# Substitutions in a nanobody against Brassica BnaA09g20090D

The target is the Brassica protein BnaA09g20090D, possibly just one domain of it. The site is a helical surface where aromatic side chains lie among polar and charged ones. Every structure and effect described here is predicted, and no binding measurements are involved.

Target sequence: MLQRQSYIRKNYVEAKSLLKAEFQRRSAELNEQFKRKHDDVEAEYTAKNSDHTSSLRMFSNLHLELDKSQRQSEIEKNYEEENSLLTAELKRRRAEVYEEFKRKHDDIEAEYTSSYPSSAHCPMPQPR

Starting nanobody (VHH): EVQLVESGGGLVQAGGSLRLSCVASGITISSHVMAWYRQPPGNERDWVATIIRSYIFYADSVKGRFTVSRDNAKNTLYLQMNSLEPEDTATYYCWDQNNFIWGQGTLVTVSS

Predicted structure:
């Protein structure tokens, strides 16, 4: 009983670790895309703002700031949408890993309880 | 081990202000994507705001009323909440996106 429970707990810990590493990589890629898009917008509008040949400096500055703000808002909305989907997927996959572990743990406990009806039980770990 | 500890919640009247803190350990918050979420009583967690490098952006429902900042020396993330409404009543959570770690939460109750 204790060796079997230790084995399935070890597998559960490993499965969680692998899942976290996968999603950390995917999140990092998403974050890098966000940074590049924002940096590109900053560089583009810095170059446009430094053009001294513009004859209507005040209106040009206002139009540039409005255009920049709109593009930044689009980048932010897209990032939050993708991040929300990634986070929801991780939550679902964490739950699947936990339920698989819980089923195996409950099966072992049921086998032991059938053999020793008054026996104590091993505490369940909390999902994270 | 990464830990996030929120504080500063409490009871406040509508129209009032409150400042939440999230003290982090085990990470350097300036190098992570950090966020604030909130969970109204009996509801799902809702996104409030995100900070990534120098970029900060907000949910439409709080834009103009809430401000995120951080103090890198104290490794602390802040949420300044102004013009509070009863709909802002929730448990507020700090989130480390790089590690997928929640804090314990701090309760904000806004009374009319």
């Amino acid at each position: 009983m204790l060796q079997r429970q230790s084995y399935i707990r070890k597998n559960y810990v490993e499965a969680k670790s692998l899942l976290k590493a996968e999603f950390q990589r995917r999140s990092a890629e998403l974050n890098e895309q966000f940074k590049r898009k924002h940096d590109d917008v900053e560089a583009e509008y810095t170059a446009k703002n430094s053009d001294h040949t513009s004859s209507l400096r005040m209106f040009s500055n206002l139009h540039l700031e409005l255009d920049k703000s709109q593009r930044q808002s689009e980048i932010e909305k897209n990032y939050e949408e993708e991040n929300s989907l990634l986070t929801a997927e991780l939550k679902r996959r964490r739950a699947e890993v936990y339920e698989e572990f819980k089923r195996k743990h409950d099966d072992i406990e049921a086998e032991y309880t059938s053999s020793y009806p008054s026996s104590a039980h091993c505490p369940m770990p909390q999902p994270r | 081990e990464v830990q996030l500890v929120e504080s500063g919640g409490g009871l406040v009247q509508a129209g009032g202000s409150l400042r939440l803190s999230c003290v982090a350990s085990g990470i350097t918050i300036s190098s992570h994507v950090m966020a604030w979420y909130r969970q109204p009583p009996g509801n799902e967690r809702d996104w409030v705001a995100t900070i990534i490098r120098s970029y900060i952006f907000y949910a439409d429902s709080v834009k103009g009323r809430f401000t995120v900042s951080r103090d890198n020396a104290k490794n602390t993330l802040y949420l300044q909440m102004n013009s509070l409404e009863p709909e802002d009543t929730a448990t507020y959570y700090c989130w480390d996106q790089n590690n997928f770690i929640w804090g314990q939460g701090t309760l904000v109750t806004v009374s009319s």

Numbering is sequential along each chain and follows no antibody scheme. In the starting model, the binder's CDR2 covers the area around target Phe34, while CDR3 reaches target Phe23, Gln24 and Leu90. Each variant adds one binder substitution to the best design so far and is compared with that design.

## I52F

With I52F in CDR2, the modelled interaction gets much weaker. Binder Ile52 packs against target Asn31, Phe34 and Lys35, whereas the variant has no reliable pose. A rigid aromatic ring may not fit the space that isoleucine fills, so Ile52 stays.

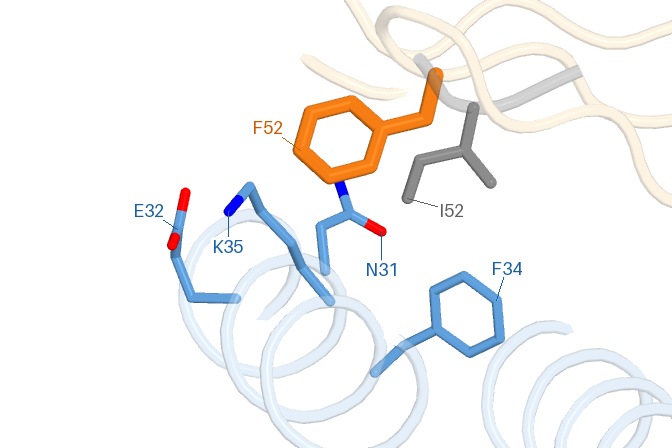
I52F near target Asn31, Glu32, Phe34 and Lys35, with the old side chain gray, the new one orange and target residues blue. The close-ups each come from a single predicted structure, whose polar contacts are dashed; some don't hold up in repeat predictions, and the text doesn't count them.

## V33S

V33S in CDR1 makes the modelled interaction far weaker. Binder Val33 rests against target Asn31, but with serine the nanobody cannot be placed confidently. Serine is smaller and more polar, and plausibly loses a useful nonpolar fit. Valine is kept.

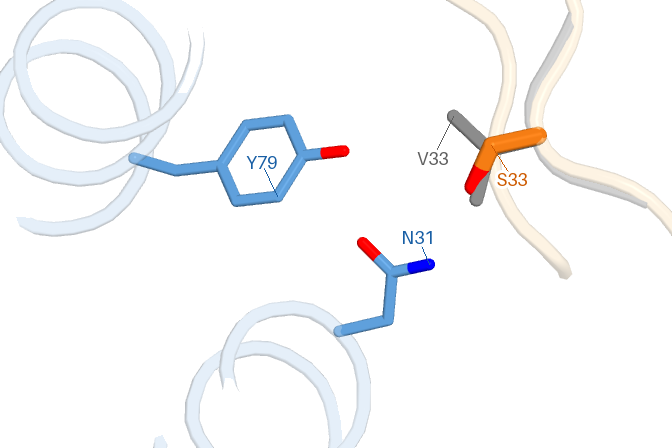
V33S laid onto the earlier design's pose, near target Asn31 and Tyr79.

## F100L

The modelled interaction gets stronger with F100L in CDR3. Binder Phe100 packs against target Phe23, Gln24 and Leu90. Leucine keeps those partners, adds Lys20 and makes a backbone hydrogen bond to Arg94.

Elsewhere, binder Gln97 gains hydrogen bonds to target Asn31 and Tyr79, while binder Tyr55 and Asn99 lose theirs to target Asp39 and Gln24, respectively. Leucine may let the loop settle better, so the benefit need not come from its own contacts. F100L is carried forward.

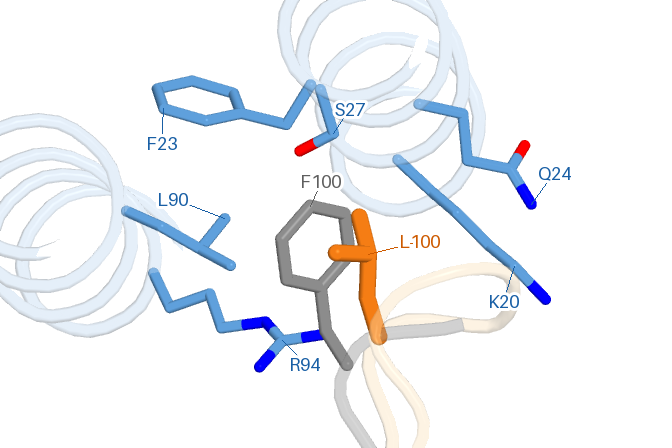
F100L among target Lys20, Phe23, Gln24, Ser27, Leu90 and Arg94.

## I52F again

Added to the Leu100 design, I52F leaves the modelled interaction much weaker. Isoleucine still lies against target Asn31, Phe34 and Lys35, and phenylalanine again gives no dependable pose. The CDR3 change apparently makes no room for a ring here.

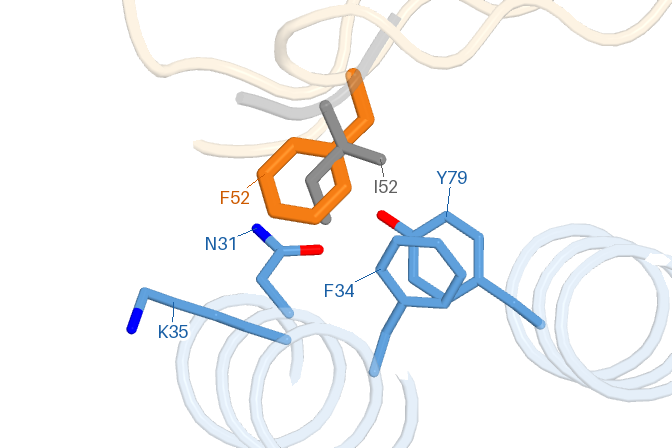
I52F near target Asn31, Phe34, Lys35 and Tyr79.

## V33R

V33R sharply weakens the modelled interaction. Replacing the compact valine beside target Asn31 with a long, charged arginine leaves the binding pose uncertain. Together with serine, this suggests that the position suits a modest nonpolar side chain. Val33 remains.

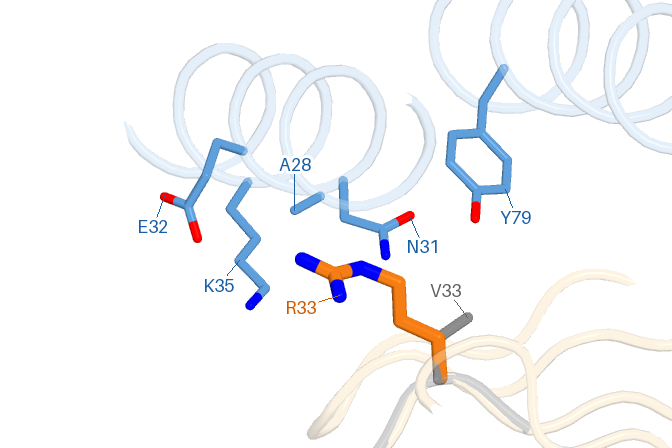
V33R laid onto the earlier design's pose, near target Ala28, Asn31, Glu32, Lys35 and Tyr79.

## R53Y

R53Y in CDR2 gives a stronger modelled interaction. Binder Arg53 packs on target Lys35 and, in the best design so far, forms a salt bridge with Asp39. Tyrosine gives up that bridge but packs against Asn31, Phe34 and Lys35 and hydrogen-bonds to the Asn31 backbone. Neighbouring binder Ile52 loses its contact with Lys35.

A neutral ring can cover more of this helix without putting positive charge beside a lysine, which probably outweighs the lost salt bridge. The best design so far now carries R53Y and F100L.

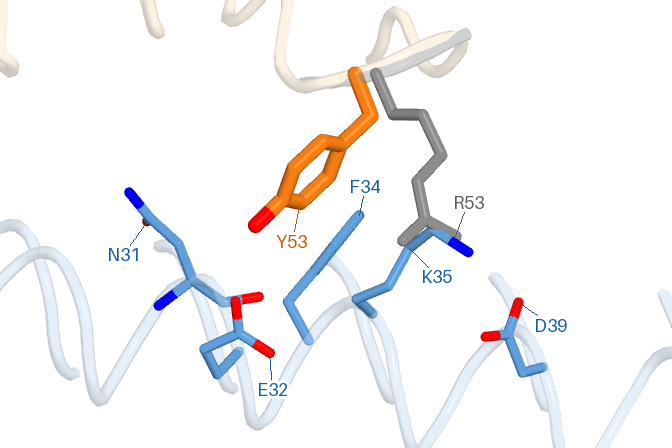
R53Y near target Asn31, Glu32, Phe34, Lys35 and Asp39.

## Y55K

The modelled interaction becomes much weaker with Y55K in CDR2. Binder Tyr55 packs against target Phe34 and His38. Lysine retains Phe34 and forms a salt bridge with Glu76, but loses His38. Binder Tyr53 also stops packing on target Asn31, although binder Gln97 gains a hydrogen bond to target Ser27.

An exposed charge pair, which competes with water, seems a poor trade for aromatic packing. Tyr55 is retained.

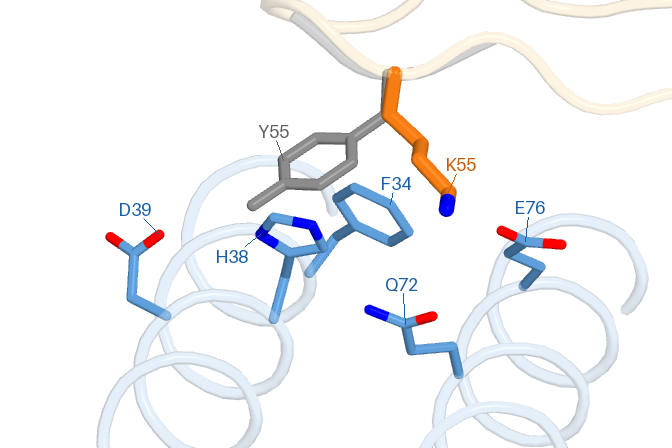
Y55K near target Phe34, His38, Asp39, Gln72 and Glu76.

## F57G

F57G in CDR2 produces a far weaker modelled interaction. Binder Phe57 lies against target Phe34, Glu76 and Tyr79, and the glycine variant has no trustworthy pose. Removing the ring probably empties an important packing site and may also loosen the backbone. Phe57 stays.

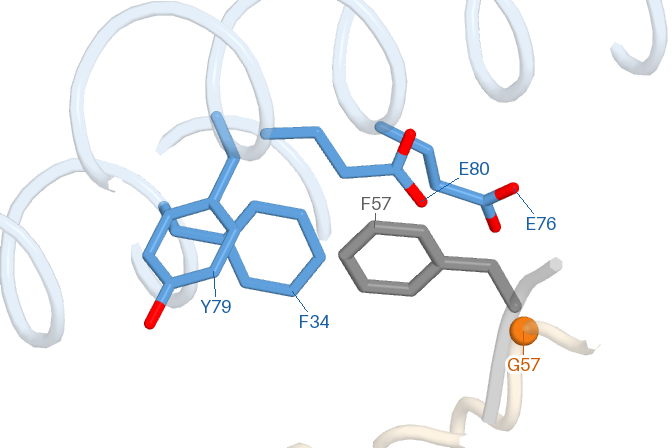
F57G near target Phe34, Glu76, Tyr79 and Glu80.

## L100T

With L100T, the modelled interaction is about as strong as before. The nanobody adopts a different pose, however, and threonine makes no consistent target contact in place of leucine's packing and backbone hydrogen bond. The contacts do not explain why this costs so little. With no clear gain, Leu100 is kept.

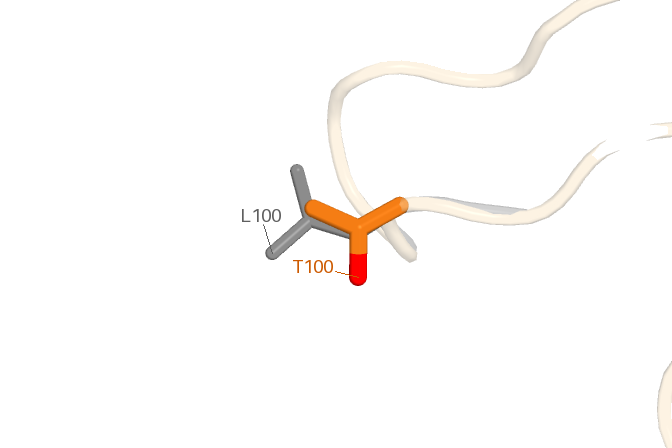
L100T with the old binder laid onto the new pose and no target residue near enough to draw.

## Y53K

Y53K makes the modelled interaction weaker. Lysine touches only target Lys35, giving up tyrosine's packing on Asn31 and Phe34 and its hydrogen bond to the Asn31 backbone. Like the original arginine, it brings positive charge near Lys35 and seems to cover the helix less well than a ring. Tyr53 is retained.

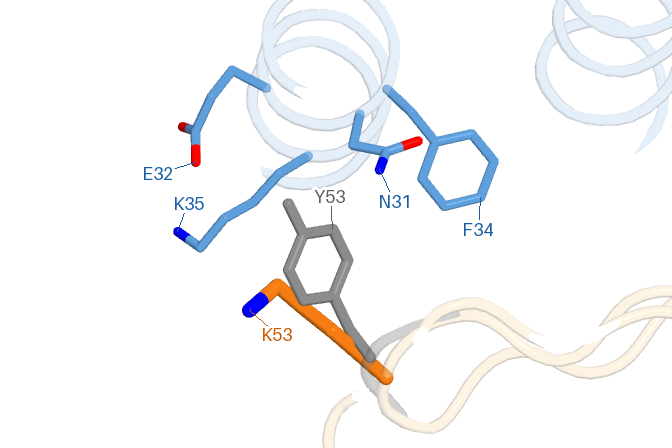
Y53K near target Asn31, Glu32, Phe34 and Lys35.

## L100G

L100G leaves the modelled interaction essentially unchanged. Leucine's contacts around target Phe23 and Leu90 disappear, and glycine has no lasting partner in what is again a different pose. Those contacts may be dispensable when the nanobody can sit another way. The design keeps leucine.

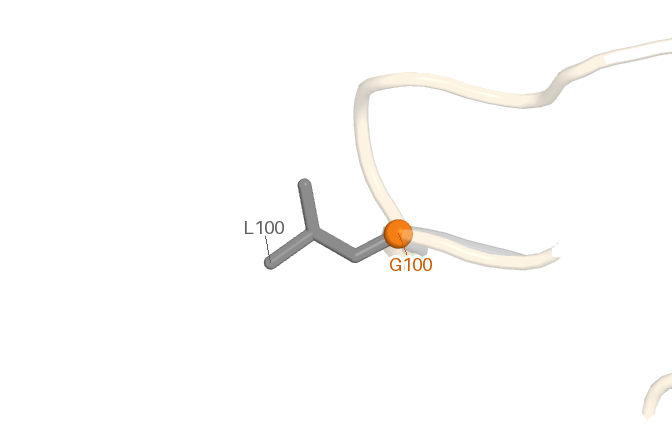
L100G with the old binder laid onto the new pose and no target residue within drawing range.

## I52Q

A much weaker modelled interaction follows from I52Q. In the best design so far, binder Ile52 packs against target Asn31, Phe34 and Tyr79, while the glutamine variant cannot be positioned with confidence. A flexible chain ending in a polar amide probably suits this partly aromatic space poorly. Isoleucine stays.

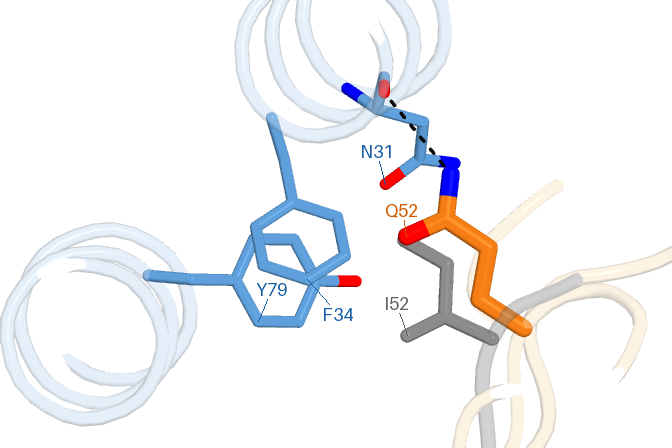
I52Q near target Asn31, Phe34 and Tyr79.

## N99D

N99D in CDR3 makes little difference to the modelled interaction. Both asparagine and aspartate only graze target Lys20 and Gln24. The new negative charge forms no salt bridge with the lysine, consistent with a position at the fringe of the interface. The substitution is not adopted.

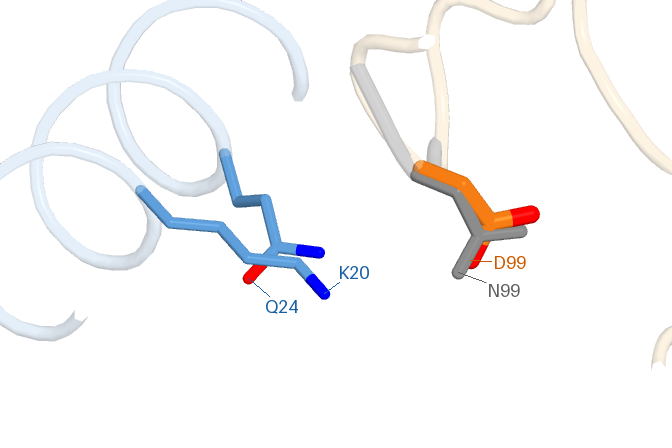
N99D near target Lys20 and Gln24.

## I52V

With I52V, the modelled interaction gets far weaker. Valine, one carbon smaller, still packs on target Phe34 and Tyr79 but loses Asn31. Binder Tyr53 loses its Phe34 packing and its hydrogen bond to the Asn31 backbone, and binder Trp47 loses its hydrogen bond to target Glu80.

The gains do not compensate: binder Val33 packs on target Asn31, and binder Tyr55 and Gln97 hydrogen-bond to target Asp39 and Ser27, respectively. Isoleucine's exact shape seems to help seat its neighbours, and it is kept.

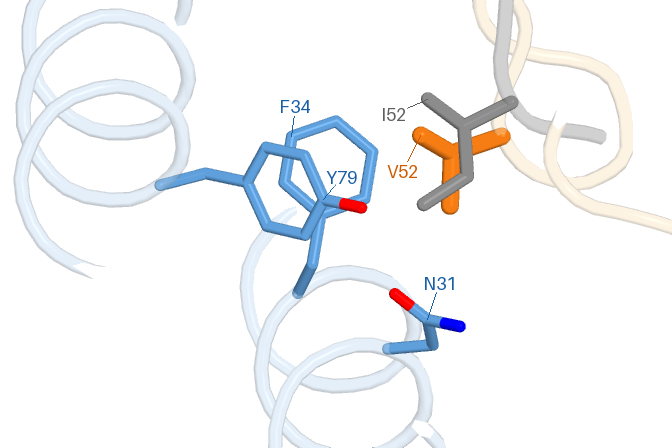
I52V near target Asn31, Phe34 and Tyr79.

## F57D

F57D weakens the modelled interaction greatly. The packing of binder Phe57 on target Phe34, Glu76 and Tyr79 gives way to an unreliable pose. Aspartate could be repelled by Glu76, but uncharged glycine also fares badly, so loss of the ring is the likelier common cause. Phenylalanine remains.

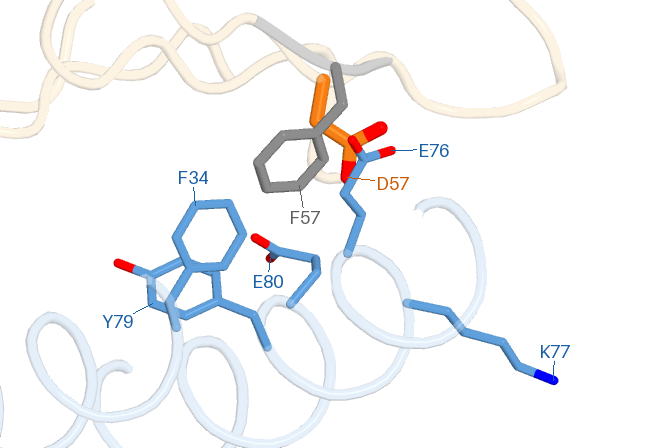
F57D laid onto the earlier design's pose, near target Phe34, Glu76, Lys77, Tyr79 and Glu80.

## L100K

The modelled interaction holds roughly level with L100K. The pose shifts, and lysine keeps none of leucine's contacts and makes no stable ones of its own. Binder Glu44 gains a salt bridge with target Lys16 and packs on Arg94, and binder Val33 meets target Asn31.

Meanwhile, binder Trp47 loses its hold on target Glu80, and binder Tyr53 loses its hydrogen bond to the Asn31 backbone. These changes may roughly cancel. Leu100 stays.

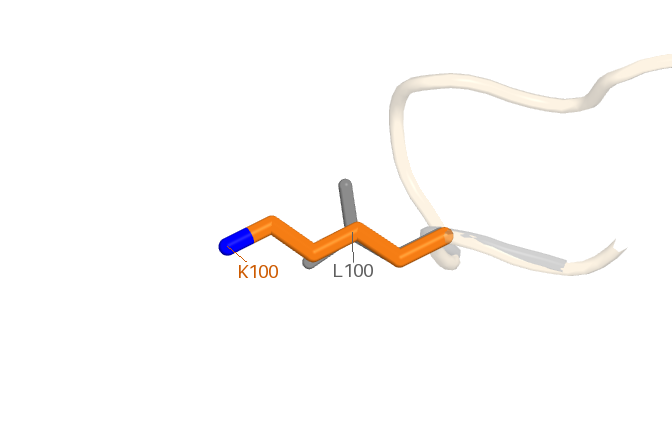
L100K with the old binder laid onto the new pose and no target residue close enough to show.

## I52F once more

In the design with Tyr53 and Leu100, I52F makes the modelled interaction much weaker. Isoleucine packs against target Asn31, Phe34 and Tyr79, whereas phenylalanine yields no credible pose. The same result in every background suggests a local problem of shape, and the substitution is dropped.

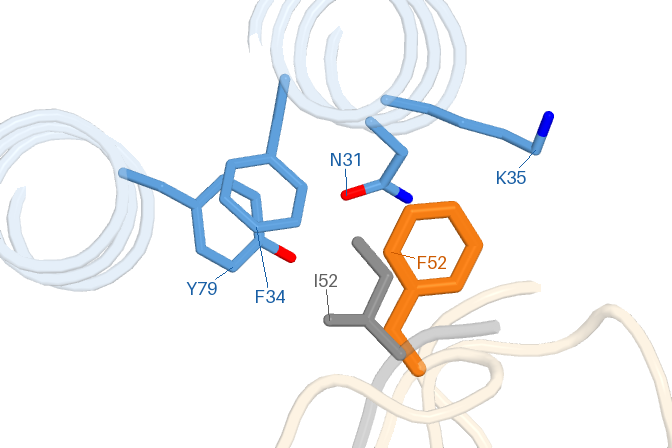
I52F near target Asn31, Phe34, Lys35 and Tyr79.

## The final design

The best design overall carries R53Y and F100L. Its modelled interaction is much stronger than that of the starting nanobody, and its interface is predicted with confidence.

Final sequence: EVQLVESGGGLVQAGGSLRLSCVASGITISSHVMAWYRQPPGNERDWVATIIYSYIFYADSVKGRFTVSRDNAKNTLYLQMNSLEPEDTATYYCWDQNNLIWGQGTLVTVSS

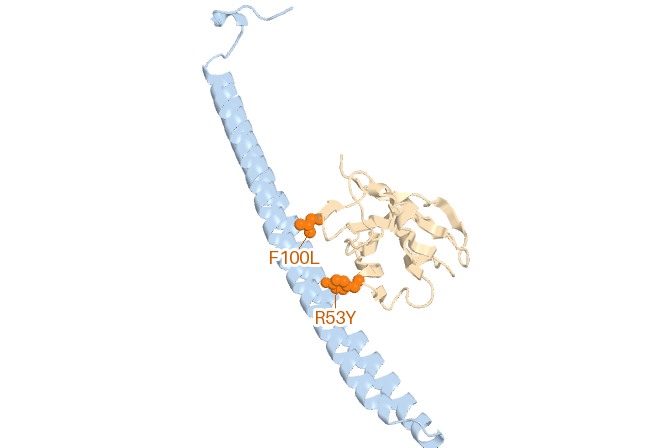
The whole final complex, with the target pale blue, the binder pale orange and side chains that differ from the start as orange spheres.

## What this target wants from a binder

The predictions favor close CDR2 packing around target Phe34. That means isoleucine at binder position 52, tyrosine at 53 against target Asn31 and Lys35, tyrosine at 55 against His38, and phenylalanine at 57 against Glu76 and Tyr79. In CDR1, valine is preferred at 33.

In CDR3, leucine at 100 is favored over phenylalanine, although threonine, glycine and lysine do about as well in altered poses. Position 99 accepts asparagine or aspartate. Binder Trp47 on target Glu80, Trp95 on Leu90, Gln97 hydrogen-bonding to Asn31, Tyr79 and Asn83, and the Asn98 backbone on Gln24 complete the modelled interface, but these binder positions are not varied, so their importance is untested.

The predictions argue against making position 52 larger, smaller or polar, putting serine or arginine at 33, placing positive charge at 53, or removing the rings at 55 and 57. Although this target is rich in charged residues, the models prefer well-fitted aromatic packing to the salt bridges seen at binder positions 53 and 55.